Editing a nanobody against the putative HNH nuclease YajD

Target, YajD from Bacillota: MFNFYKTSVWKSRREKILRRDKYCCRECKRYGKNREATTVHHVNPLEDYPQWRLESWNLISLCGKCHEKMHDRITDKLTALGLQWVERVERMKKIG

Starting nanobody (VHH): EVQLLESGGGEVQPGGSLRLSCAASGFTFELYYMSWYRQAPGKQREWVSTIKLTGGADYAESVKGRFTISRDNAKNTLYLQMSSLRAEDTAVYYCARLGRFSTGRTPSSADVWGQGTLVTVKP

The predicted pose of the binder on its target:
């Protein structure tokens, strides 16, 4: 019955990420749009990379529409959009 | 467990074409950069090509314009289309998975290797 998303450590990190992102969807921001974020997304998936579950570089704020675009709902694999974010955060981590 | 299995090697005449395949299993294929390397008899293993997660590719100068790397994330398969083959392309070709955050082109950049498939370009 463990649910990582109900833990206090996750809720604290989620709030920090939302504040970092000014409560705006980072994908929409790439296109010059300001849309309120409703979720914090694991760029490298939680199932594959549990060791990165709290790493701020692996977390981005997204609106519901953009969050739905990160995974193919039939295959559960990352979409091209999701994989572009994986490449993007890897580049940013190397810089920072 | 984690496995890479190359196929498609064989003998070909100069100017000919071959398509290599690499079947991946035991890991989440789409999360890794994938590469081809080759090793001619008596020589060191050398980098041939790398493909990024969404298809961006880079090539060694010696194969640029003649070889095309591609991937099918749904089938967990890496490909190398080789054309305009030359005698100097004769080698064992290896599929390799690059380590996460690894960007080098040396063999140490890879953390998983296939067994290799032999390509022979007849003189």
């Amino acid at each position: 019955m463990f649910n990582f998303y109900k833990t206090s450590v996750w809720k604290s990190r989620r709030e920090k990420i939302l504040r970092r992102d000014k409560y705006c969807c980072r994908e929409c921001k790439r296109y010059g749009k300001n849309r309120e974020a409703t979720t914090v997304h694991h760029v490298n998936p939680l199932e594959d990379y549990p060791q990165w579950r709290l790493e701020s570089w692996n977390l981005i704020s997204l609106c519901g529409k953009c969050h739905e675009k990160m995974h193919d709902r039939i295959t559960d694999k990352l979409t091209a959009l999701g994989l572009q974010w994986v490449e993007r955060v890897e580049r940013m981590k190397k810089i920072g | 467990e984690v496995q890479l299995l190359e196929s498609g090697g064989g003998e070909v005449q100069p100017g000919g074409s071959l398509r290599l395949s690499c079947a991946a299993s035991g890991f989440t294929f789409e999360l890794y950069y994938m590469s081809w390397y080759r090793q001619a008899p008596g020589k060191q293993r050398e980098w041939v090509s790398t493909i990024k997660l969404t298809g961006g590719a880079d090539y060694a100068e010696s194969v640029k314009g003649r070889f095309t790397i591609s991937r099918d994330n749904a089938k967990n398969t890496l490909y190398l289309q080789m054309s305009s083959l030359r005698a100097e392309d004769t080698a064992v070709y290896y599929c390799a998975r690059l380590g996460r955050f690894s960007t080098g082109r040396t063999p140490s950049s890879a953390d998983v290797w296939g067994q290799g498939t032999l390509v022979t370009v007849k003189p």

The site combined target loops around Asp48, Tyr49 and Lys77 with a helical face bearing Leu83, Val86, Glu87 and Glu90. The binder's CDR1 lay mainly against the loops, CDR2 met the helix, and CDR3 reached both. Residues are numbered sequentially along each chain, not by an antibody scheme. All structures and binding outcomes here came from computation, and none was measured.

Mutant 1. The edit was glutamine in place of binder Glu30, which had formed a salt bridge with target Lys77 and rested against Leu83. Predicted affinity rose, and this mutant became the current lead. Gln30 kept the contact with target Leu83, packed against Leu78 and hydrogen-bonded to its backbone. An amide can donate a hydrogen bond where a carboxylate cannot, which may have outweighed the salt bridge.

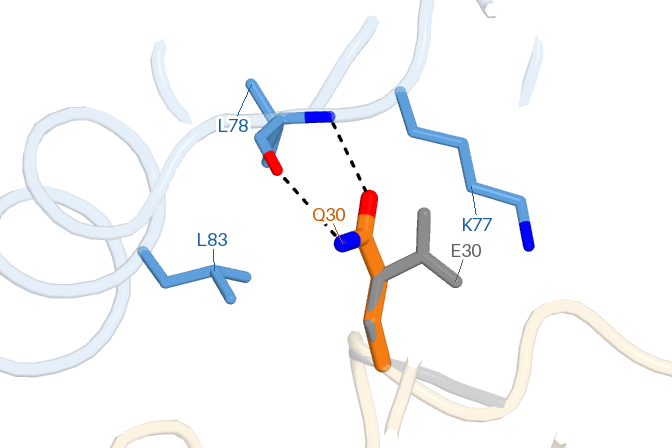
Glutamine (orange) in place of binder Glu30 (gray), with target Lys77, Leu78 and Leu83 (blue). Here and below, any dashes link polar atoms that lie close in one sampled model; a bond that most other predictions lack is treated as absent in the text.

Mutant 2. Tyrosine was put in place of binder Thr103, which had leaned on target Lys94. The edit was predicted to be harmless but no help, and it was not kept. Tyr103 held that contact and added a hydrogen bond to target Glu90, while binder Phe101 lost its packing on Lys94. Gain and loss may have cancelled.

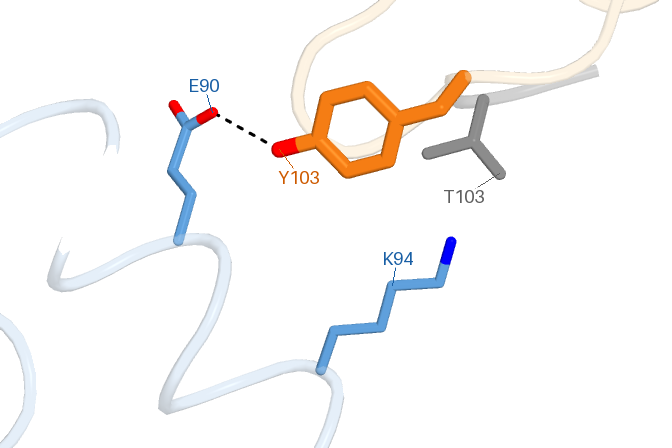
Tyrosine in place of binder Thr103, with target Glu90 and Lys94.

Mutant 3. The binder received phenylalanine in place of Tyr33, leucine in place of Thr54 and serine in place of Gly104. Tyr33 had grazed target Glu87 and Glu90, Thr54 had touched Leu83 and made a backbone hydrogen bond to Glu87, and Gly104 had lacked a steady partner. The set was computed to be favorable and gave the new lead. Leu54 kept the backbone bond and covered target Ala80, Leu83 and Gln84, while binder Ser102 gained a backbone hydrogen bond to Lys94. Leucine's broader packing was a plausible cause, though it was not tested alone.

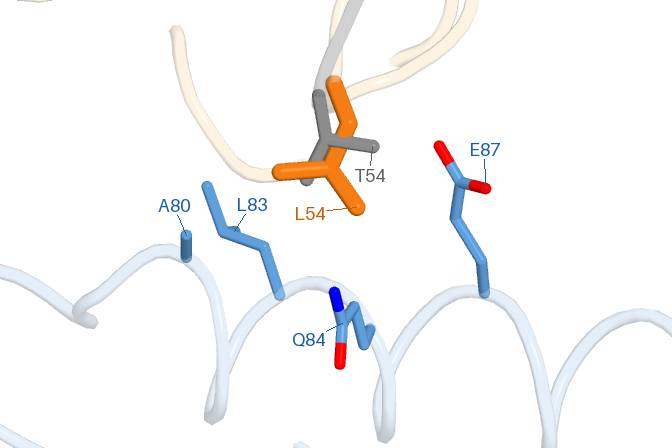
Leucine in place of binder Thr54, with target Ala80, Leu83, Gln84 and Glu87.

Mutant 4. This binder carried isoleucine in place of Tyr32, leucine in place of Lys52 and histidine in place of Leu54. Tyr32 had hydrogen-bonded to target Tyr49, Lys52 had brushed Glu87, and Leu54 had covered Ala80, Leu83 and Gln84. Predicted affinity fell sharply against the current lead. The complex could not be modelled reliably, so no contacts were available to explain the fall.

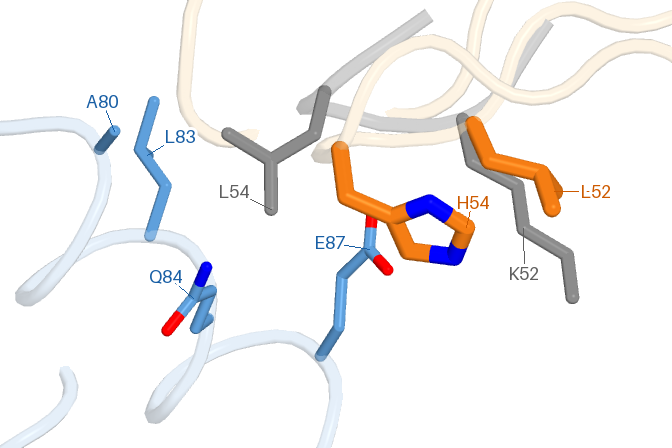
Histidine in place of binder Leu54 and leucine in place of Lys52, laid onto the lead's pose beside target Ala80, Leu83, Gln84 and Glu87.

Mutant 5. The binder edits were methionine in place of Lys52, isoleucine in place of Leu53 and valine in place of Thr103. Leu53 had packed against target Leu83, Val86 and Glu87, with a backbone hydrogen bond to the last; Lys52 had grazed Glu87, and Thr103 had touched Lys94. The predicted effect was strongly negative, and the lead stood. No dependable binding arrangement emerged, and no single edit could be blamed.

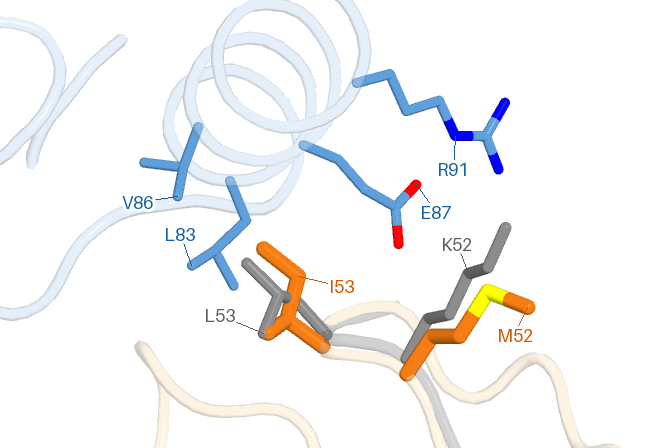
Isoleucine in place of binder Leu53 and methionine in place of Lys52, with target Leu83, Val86, Glu87 and Arg91.

Mutant 6. Tyrosine went in place of binder Leu53, which had sat on target Leu83, Val86 and Glu87. Predicted affinity was about level, so leucine stayed. Tyr53 packed against target Val86, Glu87 and Glu90 and hydrogen-bonded to Glu90, but backbone hydrogen bonds from binder positions 53, 54, 101 and 102 disappeared. The ring's packing and new bond probably offset those losses.

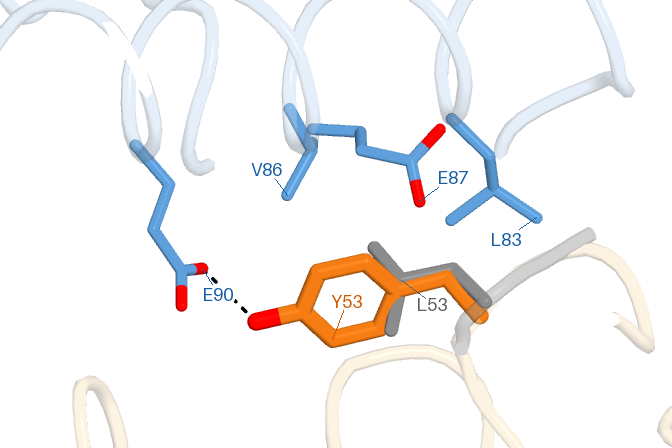
Tyrosine in place of binder Leu53, with target Leu83, Val86, Glu87 and Glu90.

Mutant 7. Tyrosine returned in place of binder Phe33, which had only skimmed target Glu87, Glu90 and Lys94. The edit was computed to be neutral and was not carried forward. Tyr33 packed against target Glu87. The hydroxyl seemed to matter little, suggesting that the gain in mutant 3 came from one or both of its other edits.

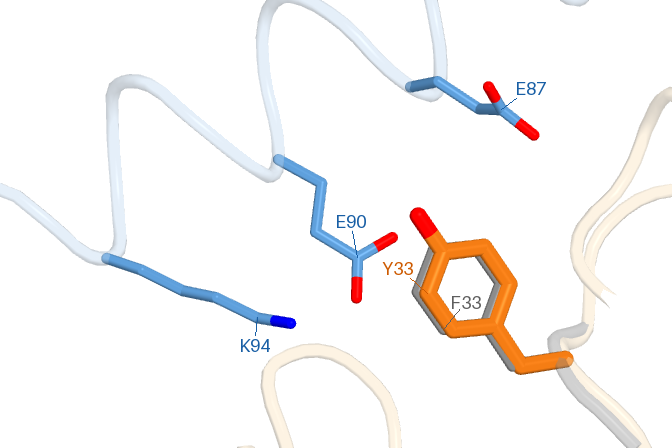
Tyrosine in place of binder Phe33, with target Glu87, Glu90 and Lys94.

Mutant 8. The binder took isoleucine in place of Leu53, threonine in place of Leu54 and leucine in place of Arg100. The original leucines had covered the target helix around Leu83. Arg100 had hydrogen-bonded to target Asn44 and Tyr49, packed against Tyr49 and Trp52, and formed a salt bridge with Glu90. The combination was predicted to be very harmful and was dropped. No trustworthy complex was obtained, so lost packing and charge pairing remained only candidate explanations.

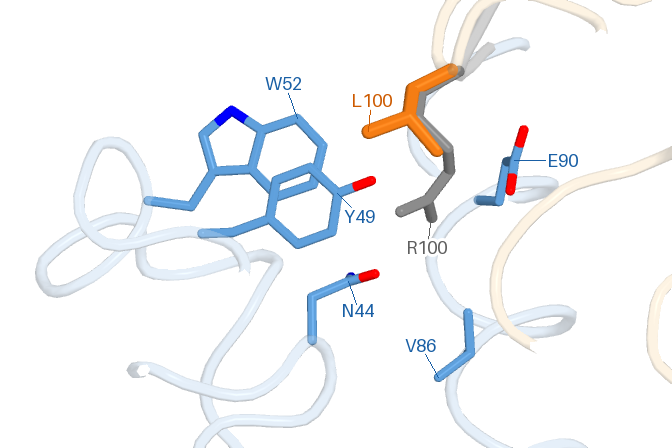
Leucine in place of binder Arg100, laid onto the lead's pose beside target Asn44, Tyr49, Trp52 and Glu90.

Mutant 9. Alanine was put in place of binder Tyr32, the hydrogen-bond partner of target Tyr49. The edit was predicted to be helpful, and this mutant became the current lead. Ala32 made no lasting contact, and binder Arg100 stopped packing against Tyr49. However, binder Phe33 now pressed on target Glu87 and Glu90, and binder Lys52 on Glu87. Removing the bulky ring may have let the binder settle closer to the helix.

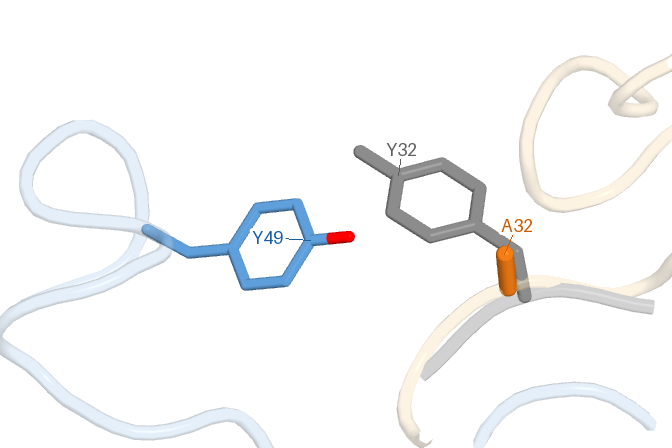
Alanine in place of binder Tyr32, with target Tyr49.

Mutant 10. The edit was glutamine in place of binder Leu53, which had still rested on target Leu83, Val86 and Glu87. Predicted affinity fell steeply, and leucine was retained. Gln53 stayed on target Glu87 and hydrogen-bonded to Glu90 but left Leu83 and Val86. Binder Phe33 and Lys52 also lost their packing on Glu87, as did Arg100 on Glu90. A polar bond apparently could not replace the nonpolar surface that leucine or tyrosine supplied.

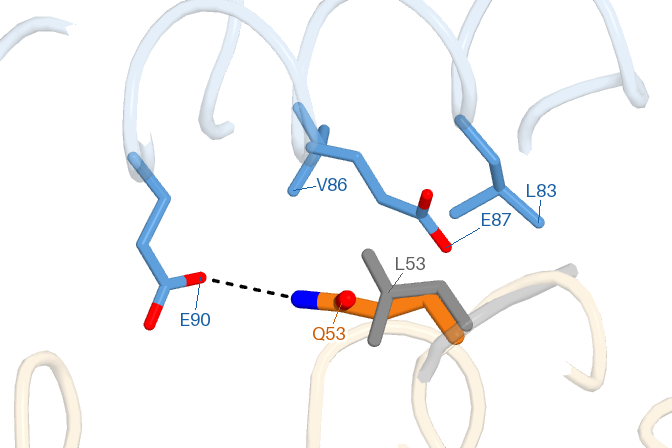
Glutamine in place of binder Leu53, with target Leu83, Val86, Glu87 and Glu90.

Mutant 11. Lysine went in place of binder Leu53, facing the same target residues: Leu83, Val86 and the acidic Glu87. It was expected to hurt binding severely and was set aside. The binder could not be placed with confidence. One possible reason was the cost of burying a charge against nonpolar side chains, even with a glutamate nearby.

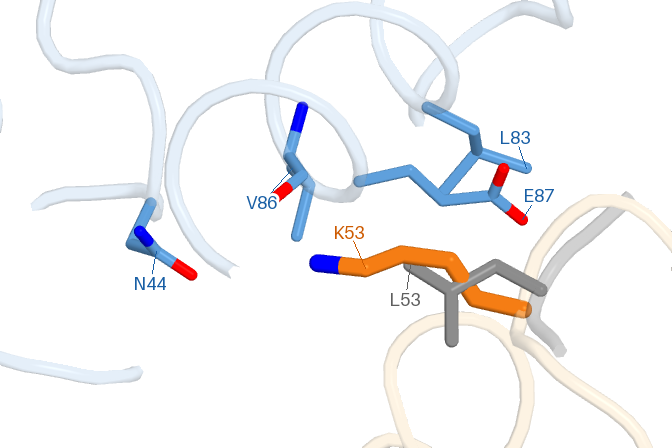
Lysine in place of binder Leu53, laid onto the lead's pose beside target Asn44, Leu83, Val86 and Glu87.

Mutant 12. Serine was put in place of binder Arg100, which had hydrogen-bonded to target Asn44 and Tyr49, lain against Trp52 and paired with Glu90. The edit was computed to be highly unfavorable, and the lead was unchanged. Ser100 held no steady contact, binder Phe101 came away from target Trp52 and Trp57, and binder Phe33 from Glu87. Arginine probably both linked loop to helix and positioned its aromatic neighbor.

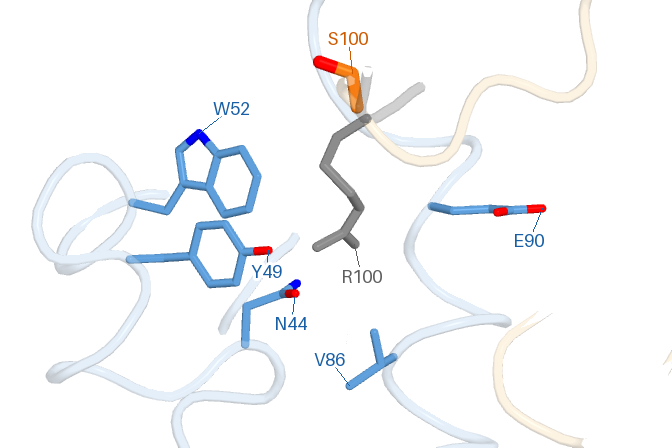
Serine in place of binder Arg100, with target Asn44, Tyr49, Trp52 and Glu90.

Mutant 13. This binder had alanine in place of Thr28, serine in place of Gln30 and tyrosine in place of Phe33. Thr28 had hydrogen-bonded to target Asp48, Gln30 had engaged Lys77, Leu78 and Leu83, and Phe33 had touched Glu87 and Glu90. The predicted effect was negative, and none of the edits was kept. Tyr33 preserved the ring's contacts, but Ala28 scarcely reached target Asp48, and Ser30 only brushed Leu83. The shortened side chains were the likelier cause, though neither was isolated.

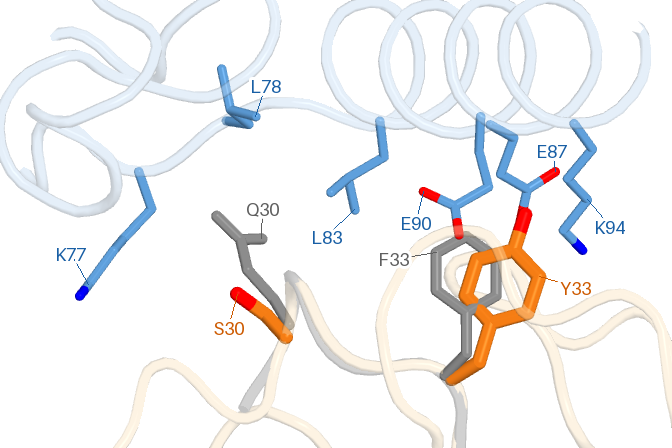
Serine in place of binder Gln30 and tyrosine in place of Phe33, with target Lys77, Leu78, Leu83, Glu87 and Glu90.

Mutant 14. The binder edits were valine in place of Leu31, leucine in place of Phe33 and lysine in place of Arg100. Leu31 had covered target Pro45, Asp48 and Tyr49, Phe33 had met Glu87 and Glu90, and Arg100 had linked Asn44, Tyr49, Trp52 and Glu90. Predicted affinity fell far below that of the current lead. Val31 retained only target Tyr49, and Leu33 hardly reached Glu90. Lys100 bonded to target Asn44 and touched Tyr49 and Trp52 but made no salt bridge. Similar chemistry with less reach seemed insufficient, although the three effects could not be separated.

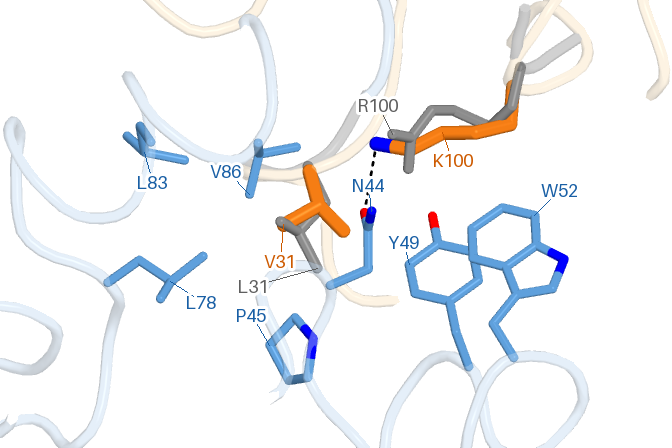
Lysine in place of binder Arg100 and valine in place of Leu31, with target Asn44, Pro45, Tyr49 and Trp52.

Mutant 15. The binder received lysine in place of Leu54, serine in place of Arg100 and asparagine in place of Ser102. Leu54 had covered target Ala80, Leu83, Gln84 and Glu87, Arg100 had tied the Tyr49 loop to Glu90, and Ser102 had made a backbone hydrogen bond to Lys94. The set was expected to hurt greatly and was discarded. No reliable structure resulted. Serine at position 100 had been very damaging alone, so little could be inferred about its companions.

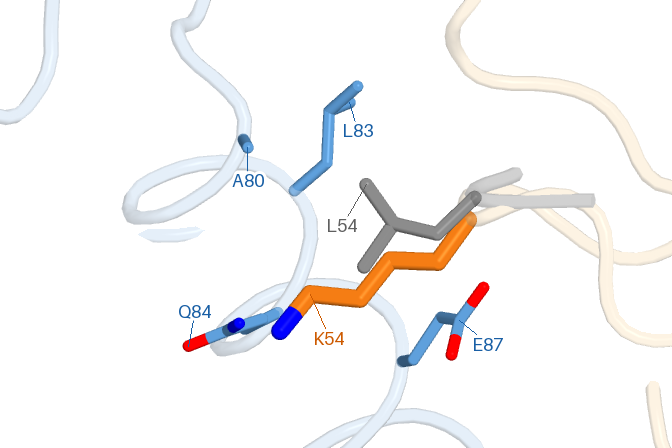
Lysine in place of binder Leu54, laid onto the lead's pose beside target Ala80, Leu83, Gln84 and Glu87.

Mutant 16. Histidine went in place of binder Lys52, which had packed against target Glu87. Predicted affinity hardly moved, and lysine stayed. His52 only grazed Glu87, and binder Leu31 lost its contact with target Tyr49. A full positive charge at position 52 therefore appeared dispensable.

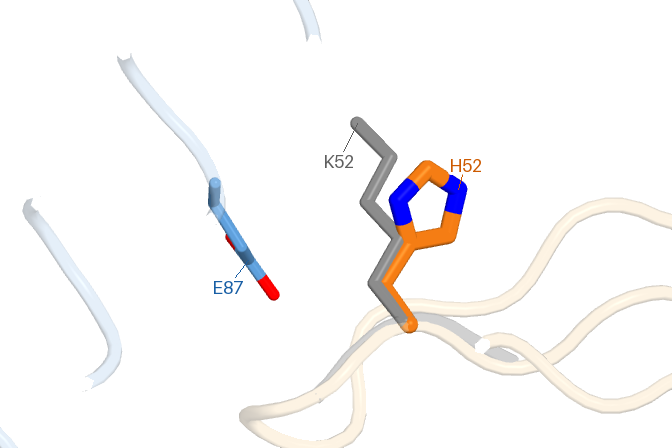
Histidine in place of binder Lys52, with target Glu87.

Mutant 17. Proline was put in place of binder Arg100, the partner of target Asn44, Tyr49, Trp52 and Glu90. The edit was predicted to be strongly harmful and was rejected. Pro100 touched target Trp52 and made a backbone hydrogen bond to Lys93, but arginine's hydrogen bonds and salt bridge were gone. Binder Phe101 also lost its hold on target Glu90, and binder Ser102 its bond to Lys94. As with serine, a short, uncharged residue probably could not span the site.

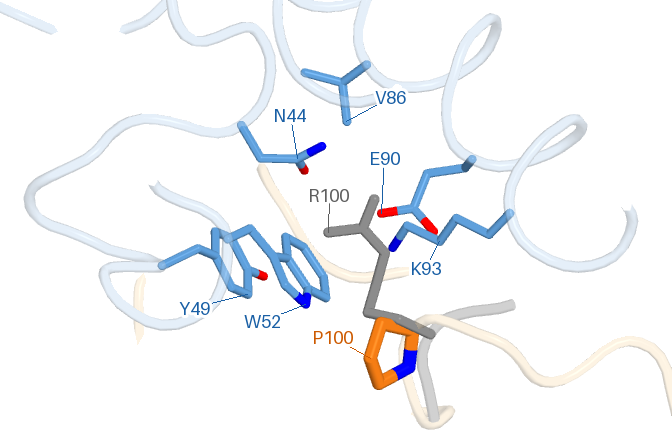
Proline in place of binder Arg100, with target Asn44, Tyr49, Trp52, Glu90 and Lys93.

The best design overall was mutant 9, which was predicted to bind far better than the start and had a confidently modelled interface. It carried glutamine in place of Glu30, alanine in place of Tyr32, phenylalanine in place of Tyr33, leucine in place of Thr54 and serine in place of Gly104.

Final nanobody: EVQLLESGGGEVQPGGSLRLSCAASGFTFQLAFMSWYRQAPGKQREWVSTIKLLGGADYAESVKGRFTISRDNAKNTLYLQMSSLRAEDTAVYYCARLGRFSTSRTPSSADVWGQGTLVTVKP

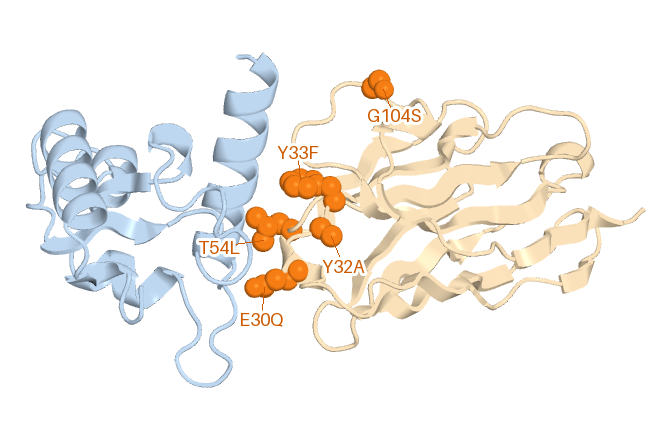
The final complex, with the target pale blue, the binder pale orange and side chains that differ from the start as orange spheres.

The predictions favored a binder anchored at positions 100 and 53. Arginine at 100 joined target Asn44, Tyr49 and Trp52 to Glu90, with binder Phe101 beside it on target Trp52 and Trp57. Position 53 needed substantial nonpolar surface against the helix around target Val86, supplied by leucine or, about equally, tyrosine. Binder Leu54 extended that packing toward target Ala80 and Gln84.

In CDR1, the predictions preferred glutamine at 30, bonded to the backbone of target Leu78, and a small alanine over tyrosine at 32. Binder Thr28 and Leu31 held the loop around target Asp48. Position 33 accepted phenylalanine or tyrosine, 52 tolerated histidine, and 103 tolerated tyrosine. The computed outcomes argued against glutamine or lysine at 53, against replacing Arg100, and against shortening several contacting side chains at once. An added hydrogen bond to target Glu90 brought no predicted gain when other contacts were lost along the way.